# Substitutions in a nanobody designed against a snail profilin

The nanobody covers a largely helical surface of a profilin from Caenogastropoda, where aromatic and aliphatic side chains lie among charged ones, bordered by loops. Every structure and every effect on binding described here is computed, not measured.

Target sequence: MNGQKSLHPHASPRERSGEAETGGSTSGRTSQWSDYIHVLLDRGHASRCAIYSKRGQQWAASGPDFAVGKKQFRAIMQGFQDAAELRCVGLQLADVSFTLTRLANRNCMMIGRCAATGSGCIIYKCRRCVVIATHEDAVQPGACFSGMEKLGDFLVDRGY

Starting nanobody sequence: QVQLQESGGGLVQAGGSLTLSCAVSGLTEFLVGRGWFRQAPGKEREFVAAIRWYSGSTYYTDSVKGRFTISRDNAKNTVFLQMNSLKPEDTAVYYCAAVYELAESLELSESDVDYWGQGTQVTVSS

Predicted structure:
């Protein structure tokens, strides 16, 4: 299977990460947040990826169709505190429902799986942002997990 | 840990061409911006060109547009600067630069740069 090096979709914040609370719209311009999700996308470790502020403002996404609504985002954030409801009702990320299978990395990472398709998701809660990625069934689950762990750790180390 | 190794500098006649290379090694996957600066004798170091590593988007300072091309080889972690139609005013030490963070415009200042190469001399004679 050939790797994908196409230009990334246009969802990105206008401001630096610390200013995501300003509510700025994405204008189709490339941002540093788009650069970071490309680390995962270019290697094929994830098929879709987005970065959000802790309040649910999207800083970057792989495409306009990969959006997590406010209700879904709040459920994810609550799940990091208490996963009981998410374990019951699951994770809805855009057009796919995933079962929450475990929390990892001192409850900073969520791992989900869609049994019907074999696809998975990884969510990493940083200090100031949250990274959300999904991968297809052909991708080794450990590859997406490892890539997300590296990206999340990098962002945390940089103060995000 | 991160090392930038430049090569390809030298002496060339005006109107000639030269290709600079910069291989980047170490923990490189989050160095999302790479580029070139140059410093002519008695002048401040100035930005020349940059590339967004993953998207391939490029940016050039005005004085080199149409003559210089920045490019990359992802597998070798190498950034190139193809310099054509060289002029005596292109004479400078050329420095490879790598950054963890890029602004939207791609134009870099010295303070943006996380890692520098040691520089390679380009001399363009009349």
């Amino acid at each position: 299977m050939n790797g994908q090096k196409s230009l990334h979709p246009h969802a990105s914040p206008r401001e630096r990460s610390g200013e995501a609370e300003t509510g700025g719209s994405t204008s189709g311009r490339t941002s540093q947040w788009s650069d970071y999700i490309h680390v995962l996308l270019d290697r094929g470790h994830a098929s879709r990826c987005a970065i959000y502020s802790k309040r649910g403002q999207q800083w970057a996404a792989s495409g306009p169709d990969f959006a997590v609504g406010k209700k879904q985002f709040r459920a994810i954030m609550q799940g990091f505190q208490d996963a009981a409801e998410l374990r019951c009702v699951g994770l809805q990320l855009a057009d796919v429902s995933f079962t929450l299978t475990r929390l990892a990395n001192r409850n900073c990472m969520m791992i989900g799986r869609c049994a019907a398709t074999g696809s998975g998701c990884i969510i990493y809660k940083c200090r100031r942002c949250v990274v959300i990625a999904t991968h297809e069934d052909a991708v080794q689950p450990g590859a997406c997990f490892s890539g997300m762990e590296k990206l999340g750790d990098f962002l945390v180390d940089r103060g995000y | 840990q991160v090392q930038l190794q430049e090569s390809g500098g030298g002496l060339v006649q005006a109107g000639g061409s030269l290709t600079l290379s910069c291989a980047v090694s170490g923990l490189t996957e989050f160095l999302v911006g790479r580029g070139w600066f140059r410093q002519a004798p008695g002048k401040e170091r100035e930005f020349v060109a940059a590339i967004r590593w993953y998207s391939g988007s490029t940016y050039y300072t005005d004085s080199v547009k149409g003559r210089f091309t920045i490019s990359r080889d992802n597998a070798k972690n190498t950034v190139f600067l193809q310099m054509n139609s060289l002029k005596p005013e292109d004479t400078a030490v050329y420095y490879c630069a790598a950054v963890y963070e890029l602004a939207e415009s791609l134009e870099l200042s010295e303070s943006d740069v996380d890692y520098w190469g040691q520089g390679t001399q380009v001399t363009v004679s009349s």

Both chains are numbered sequentially, without an antibody numbering scheme. In the binder's CDR1, Phe30 packs against target Val39, Lys150, Leu151 and Phe154, and Val32 against Asp35 and Tyr36. Binder Glu29, Arg52, Glu101 and Glu104 form salt bridges with target Arg43, Asp35, Arg158 and Arg29, respectively.

Each candidate is made from, and compared with, the best design so far, called the template. Substitutions are always in the binder.

## Candidate 1

Ser55 to Ile in CDR2, with Glu104 to Gly in CDR3, is predicted to strengthen binding. Ser55 had no steady contact, whereas isoleucine's larger, nonpolar side chain packs against target Ser34, Asp35 and His38. Gly104 trades the salt bridge with target Arg29 for a backbone-to-backbone hydrogen bond with Thr30, and binder Arg52 gains a hydrogen bond to the backbone of target Ser31. Either substitution could be responsible, and both enter the template.

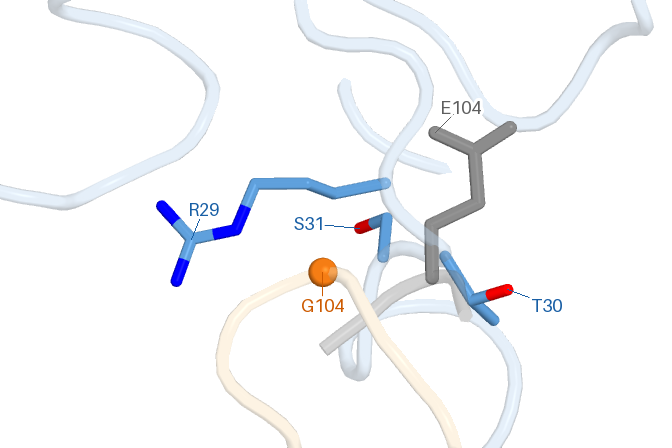
Glu104 to Gly near target Arg29, Thr30 and Ser31, with the old side chain gray, the new one orange and target residues blue. In every panel, a dashed line is a polar contact in that particular model; only those that persist from model to model count as bonds in the text.

## Candidate 2

With Asp112 to Tyr in CDR3, the nanobody is predicted to bind worse. The aspartate had no steady partner. Tyrosine packs on target His10 and, as the pose shifts, binder Leu102 meets target Gln32. These added contacts do not explain the loss, and the template stays.

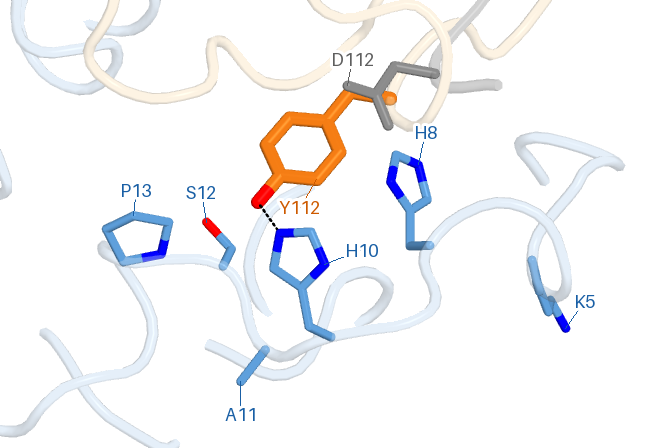
Asp112 to Tyr near target Lys5, His8 and His10.

## Candidate 3

Phe30 to Ile in CDR1 and Ser105 to Arg in CDR3 are together predicted to weaken binding, so neither is kept. Isoleucine retains target Phe154 and gains Tyr36, but loses Val39, Lys150 and Leu151. Arg105 gives up serine's faint contact with target Thr30. The pose moves, costing binder Arg52 its bond to Ser31 and binder Glu101 its packing on Arg158. The missing aromatic ring is a plausible cause, though not isolated here.

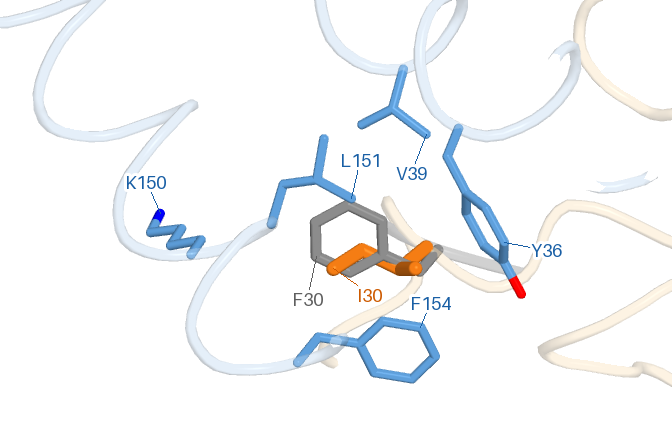
Phe30 to Ile with target Tyr36, Val39, Lys150, Leu151 and Phe154.

## Candidate 4

Combining Val32 to Ala in CDR1 with Leu102 to Phe in CDR3 is predicted to weaken binding greatly. The smaller alanine keeps target Asp35 but loses Tyr36, while Phe102 packs on Gln32, which leucine only grazed. In the shifted pose, binder Tyr54 and Ile55 both leave target His38, and Tyr54 also leaves Asp42. Either substitution could have unseated CDR2, and both are discarded.

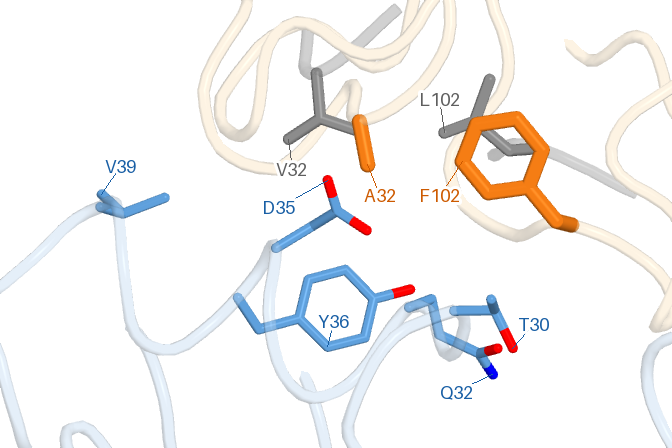
Val32 to Ala and Leu102 to Phe near target Gln32, Asp35 and Tyr36.

## Candidate 5

A candidate carrying only Val32 to Tyr is predicted to bind far worse. Valine rested against target Asp35 and Tyr36; with tyrosine, the complex cannot be modelled reliably. There is probably too little room here for a ring, and valine stays.

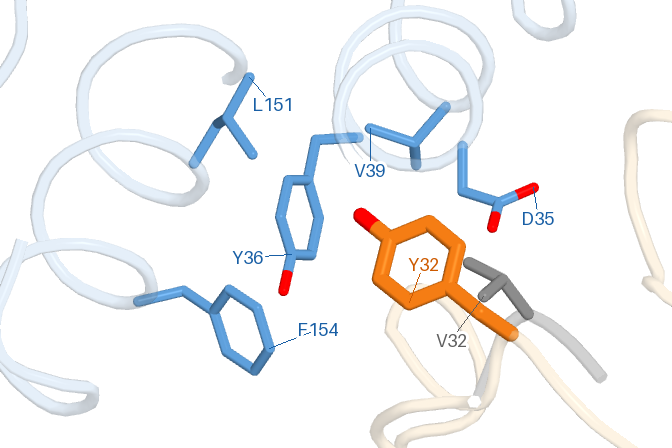
Val32 to Tyr near target Asp35, Tyr36 and Val39.

## Candidate 6

Phe30 to Arg is predicted to weaken binding severely. No dependable pose emerges, so arginine's contacts are unknown. A positive charge likely suits neither the nonpolar patch of target Val39, Leu151 and Phe154 that phenylalanine covered nor the adjoining Lys150. The template keeps Phe30.

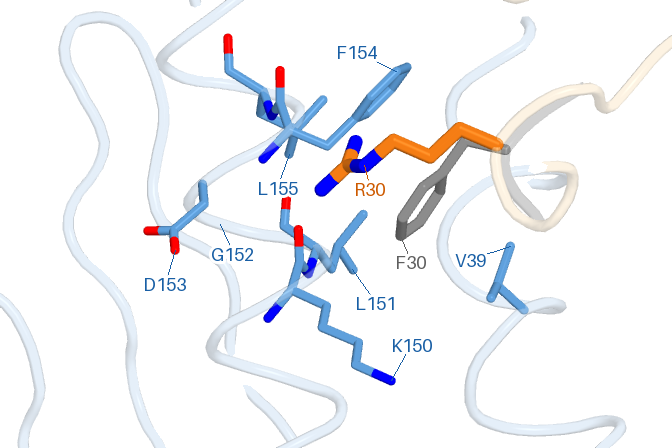
Phe30 to Arg, laid onto the template's pose, with target Val39, Lys150, Leu151 and Phe154.

## Candidate 7

With Tyr100 to Lys and Glu101 to Pro, both in CDR3, the design is predicted to bind far worse and is set aside. Lysine preserves tyrosine's backbone hydrogen bond to target Tyr36 and its packing on Phe154 and Arg158. Proline, in a shifted pose, contacts target Gln32 and Tyr36 but loses glutamate's salt bridge with Arg158 and hydrogen bond to Tyr160. Removing an acid and adding a base beside an arginine may be costly, although the two effects cannot be separated.

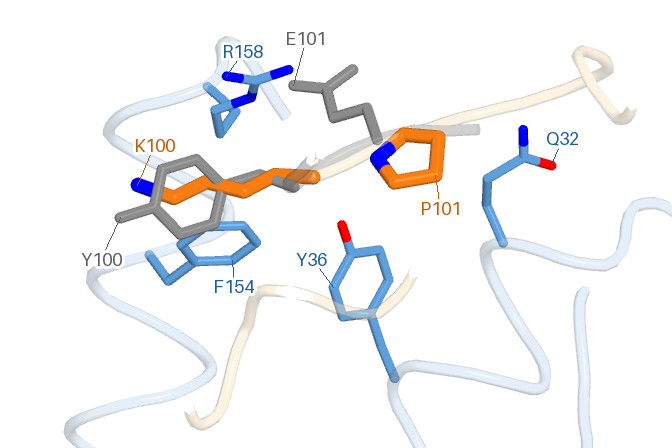
Tyr100 to Lys and Glu101 to Pro with target Gln32, Tyr36, Phe154 and Arg158.

## Candidate 8

On its own, Glu101 to Ile is predicted to weaken binding. The pose shifts, and isoleucine merely brushes target Gln32, Tyr36 and Arg158. A hydrocarbon side chain cannot replace the salt bridge or the bond to Tyr160, which suggests that this site prefers a polar or charged group. Glutamate remains.

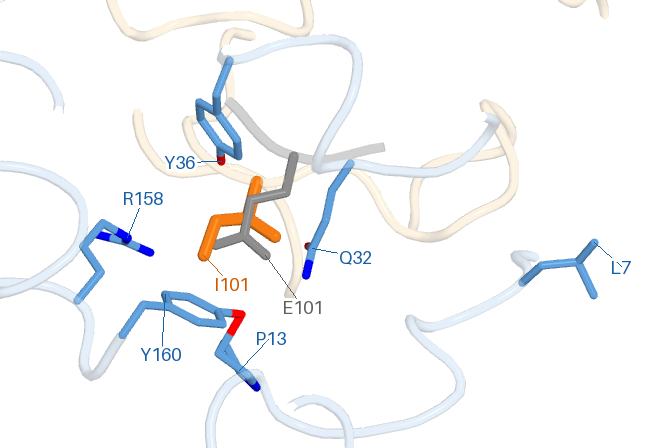
Glu101 to Ile near target Gln32, Tyr36, Arg158 and Tyr160.

## Candidate 9

Ser105 to Asn and Tyr115 to Trp, both in CDR3, leave predicted binding about the same. Serine only grazed target Thr30, Tyr115 had no steady contact, and neither replacement finds one. Binder Glu29 gains a salt bridge with target Lys150 without evident benefit, so the template stands.

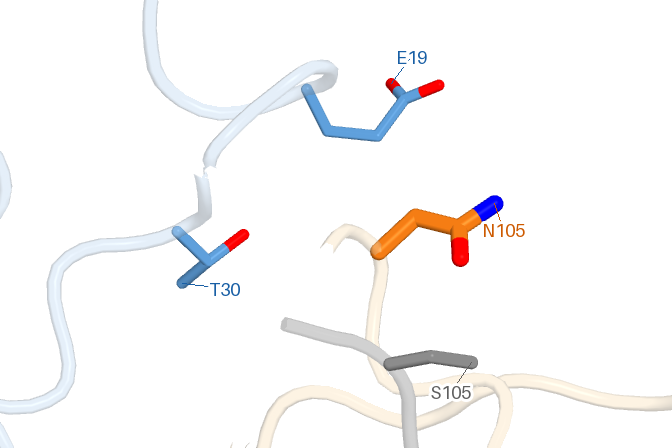
Ser105 to Asn near target Glu19 and Thr30.

## Candidate 10

Glu101 to Asp is predicted to bind about as well as the template and is not adopted. In an altered pose, the shorter acid lacks glutamate's salt bridge and hydrogen bond, only skimming target Arg16, Gln32, Tyr36 and Arg158. Since isoleucine lost the same bonds and fared worse, negative charge near these arginines may matter more than exact pairing.

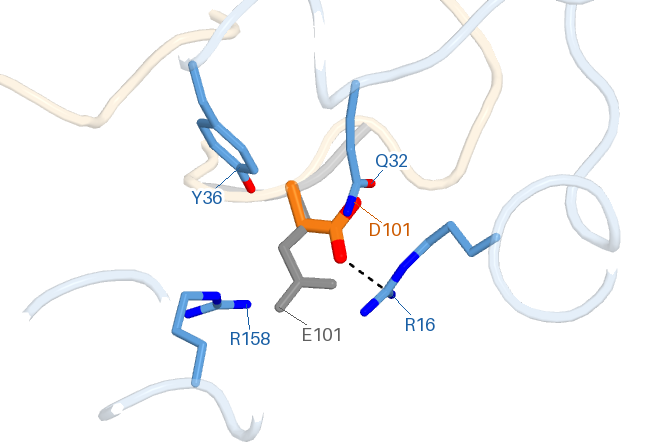
Glu101 to Asp with target Arg16, Gln32, Tyr36 and Arg158.

## Candidate 11

Tyr54 to Gln in CDR2, with Tyr115 to Asn, makes little difference to predicted binding. Despite a shift in pose, glutamine keeps tyrosine's packing on target His38 and Val39, losing only Asp42. Position 115 still has no steady partner. A ring seems dispensable at position 54, but neither substitution is carried forward.

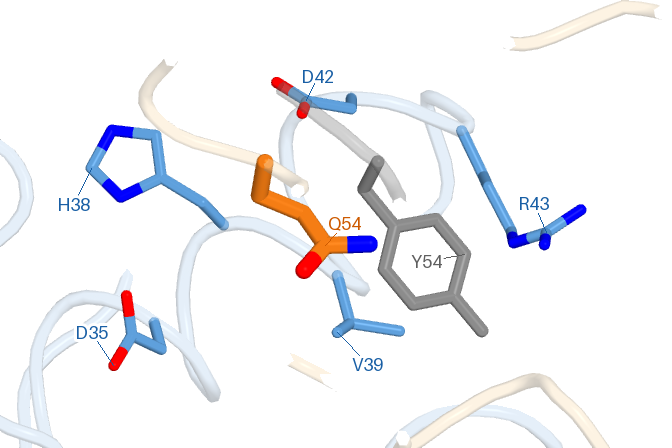
Tyr54 to Gln near target His38, Val39 and Asp42.

## Candidate 12

The design with Leu106 to Gly in CDR3 is predicted to bind better and becomes the template. Neither residue holds a contact with the target. Elsewhere, binder Glu29 gains packing on target Val39, while binder Arg52 loses its bond to Ser31. The contacts offer no clear explanation; glycine's flexible backbone may let the loop settle more favorably.

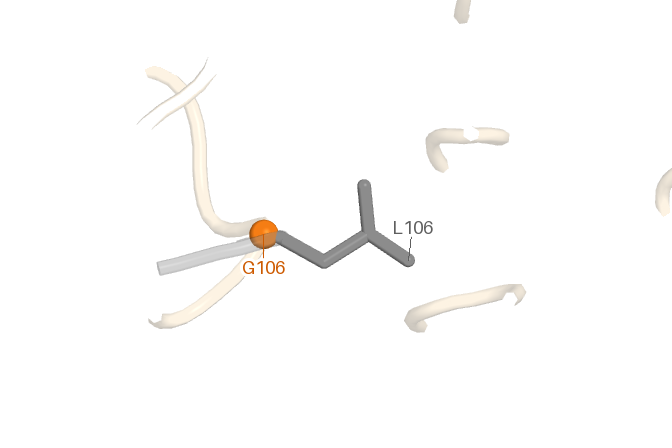
Leu106 to Gly, with no target residue close enough to be drawn.

## Candidate 13

Phe30 to Thr, paired with Asp114 to Ile in CDR3, is predicted to weaken binding sharply. Of phenylalanine's partners, the small, polar threonine keeps only target Phe154, and Ile114 loses aspartate's contact with target Lys5. The pose shifts and binder Glu29 leaves Val39. Earlier results make position 30 the likelier cause, though both changes could contribute. Neither is kept.

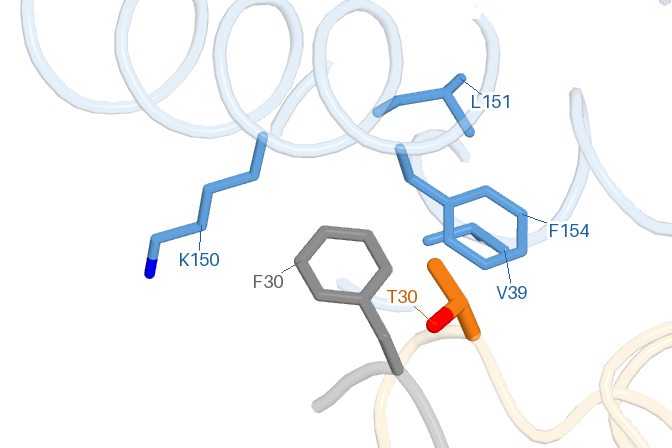
Phe30 to Thr with target Val39, Lys150, Leu151 and Phe154.

## Candidate 14

Asp112 to Tyr, now on the template containing Gly106, leaves predicted binding essentially unchanged and is not retained. Aspartate lightly touched target Lys5; tyrosine, in a shifted pose, grazes Arg14. The same substitution was unfavorable in candidate 2, so its effect appears to depend on the surrounding loop.

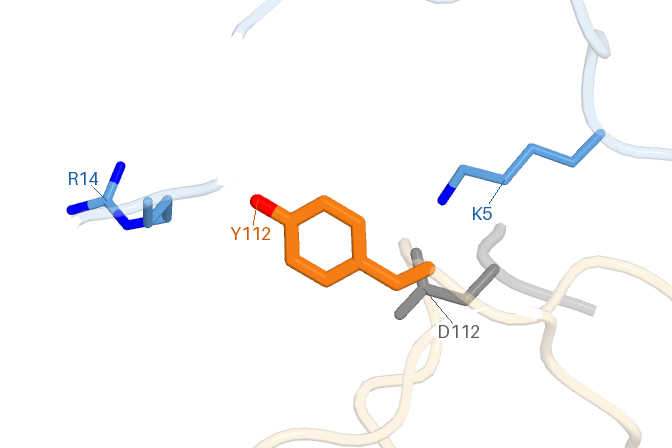
Asp112 to Tyr near target Lys5 and Arg14.

## Candidate 15

With Tyr59 to Val in CDR2 and Asp114 to Gly, the nanobody is predicted to bind much as before. The pose moves, and both tyrosine's faint touch on target Thr30 and aspartate's packing on Lys5 disappear. These contacts seem to contribute little, which further implicates position 30 in candidate 13. The template is unchanged.

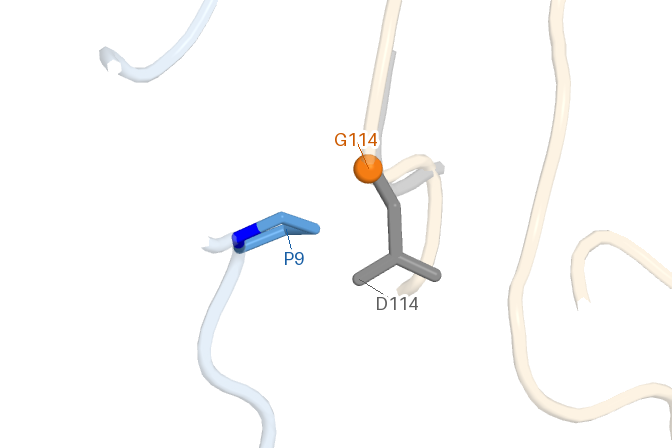
Asp114 to Gly near target Pro9.

## Candidate 16

Ala103 to Pro in CDR3 is predicted to strengthen binding and is kept. Alanine had no steady contact, and proline only brushes target Arg16 and Gln32 as the pose adjusts. Such light contact explains little, but proline's ring restricts the backbone and may hold the loop in a favorable shape.

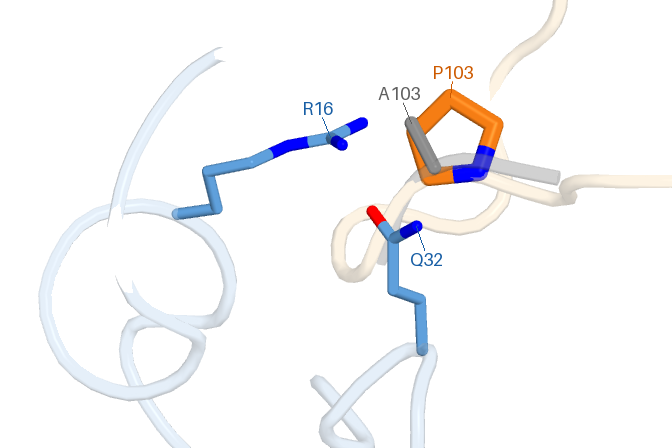
Ala103 to Pro near target Arg16 and Gln32.

## The final design

Candidate 16 is the best overall. It carries Ser55 to Ile, Ala103 to Pro, Glu104 to Gly and Leu106 to Gly, has a confidently modelled interface, and is predicted to bind far better than the starting nanobody.

Final sequence: QVQLQESGGGLVQAGGSLTLSCAVSGLTEFLVGRGWFRQAPGKEREFVAAIRWYIGSTYYTDSVKGRFTISRDNAKNTVFLQMNSLKPEDTAVYYCAAVYELPGSGELSESDVDYWGQGTQVTVSS

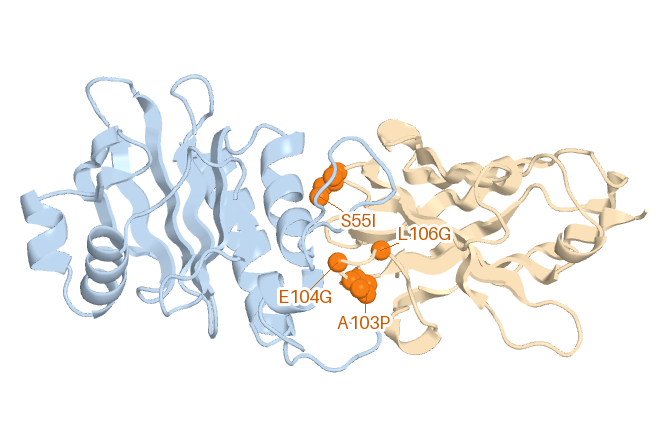
The final complex, with the target pale blue, the binder pale orange and the side chains that differ from the start as orange spheres.

## What this target wants from a binder

The predictions favor a large, nonpolar ring at binder position 30, covering target Val39, Lys150, Leu151 and Phe154, and a compact valine at 32 against Asp35 and Tyr36. They favor an acid at 101 near target Arg158, whether glutamate or aspartate.

Around this core, binder Tyr100 meets target Tyr36, Phe154 and Arg158, while Tyr54 and Ile55 lie along the helix bearing His38, with glutamine apparently tolerated at 54. Binder Glu29 and Arg52 pair with target Arg43 and Asp35, although neither was varied.

In CDR3, the predictions favor proline at 103 and glycine at 106, probably for loop shape. Glycine at 104 and isoleucine at 55 are supported only as a pair. Changes at 59, 105, 112, 114 and 115 bring no predicted gain. The changes to avoid are a charged or smaller residue at 30, a bulky ring at 32, and a nonpolar replacement for the acid at 101.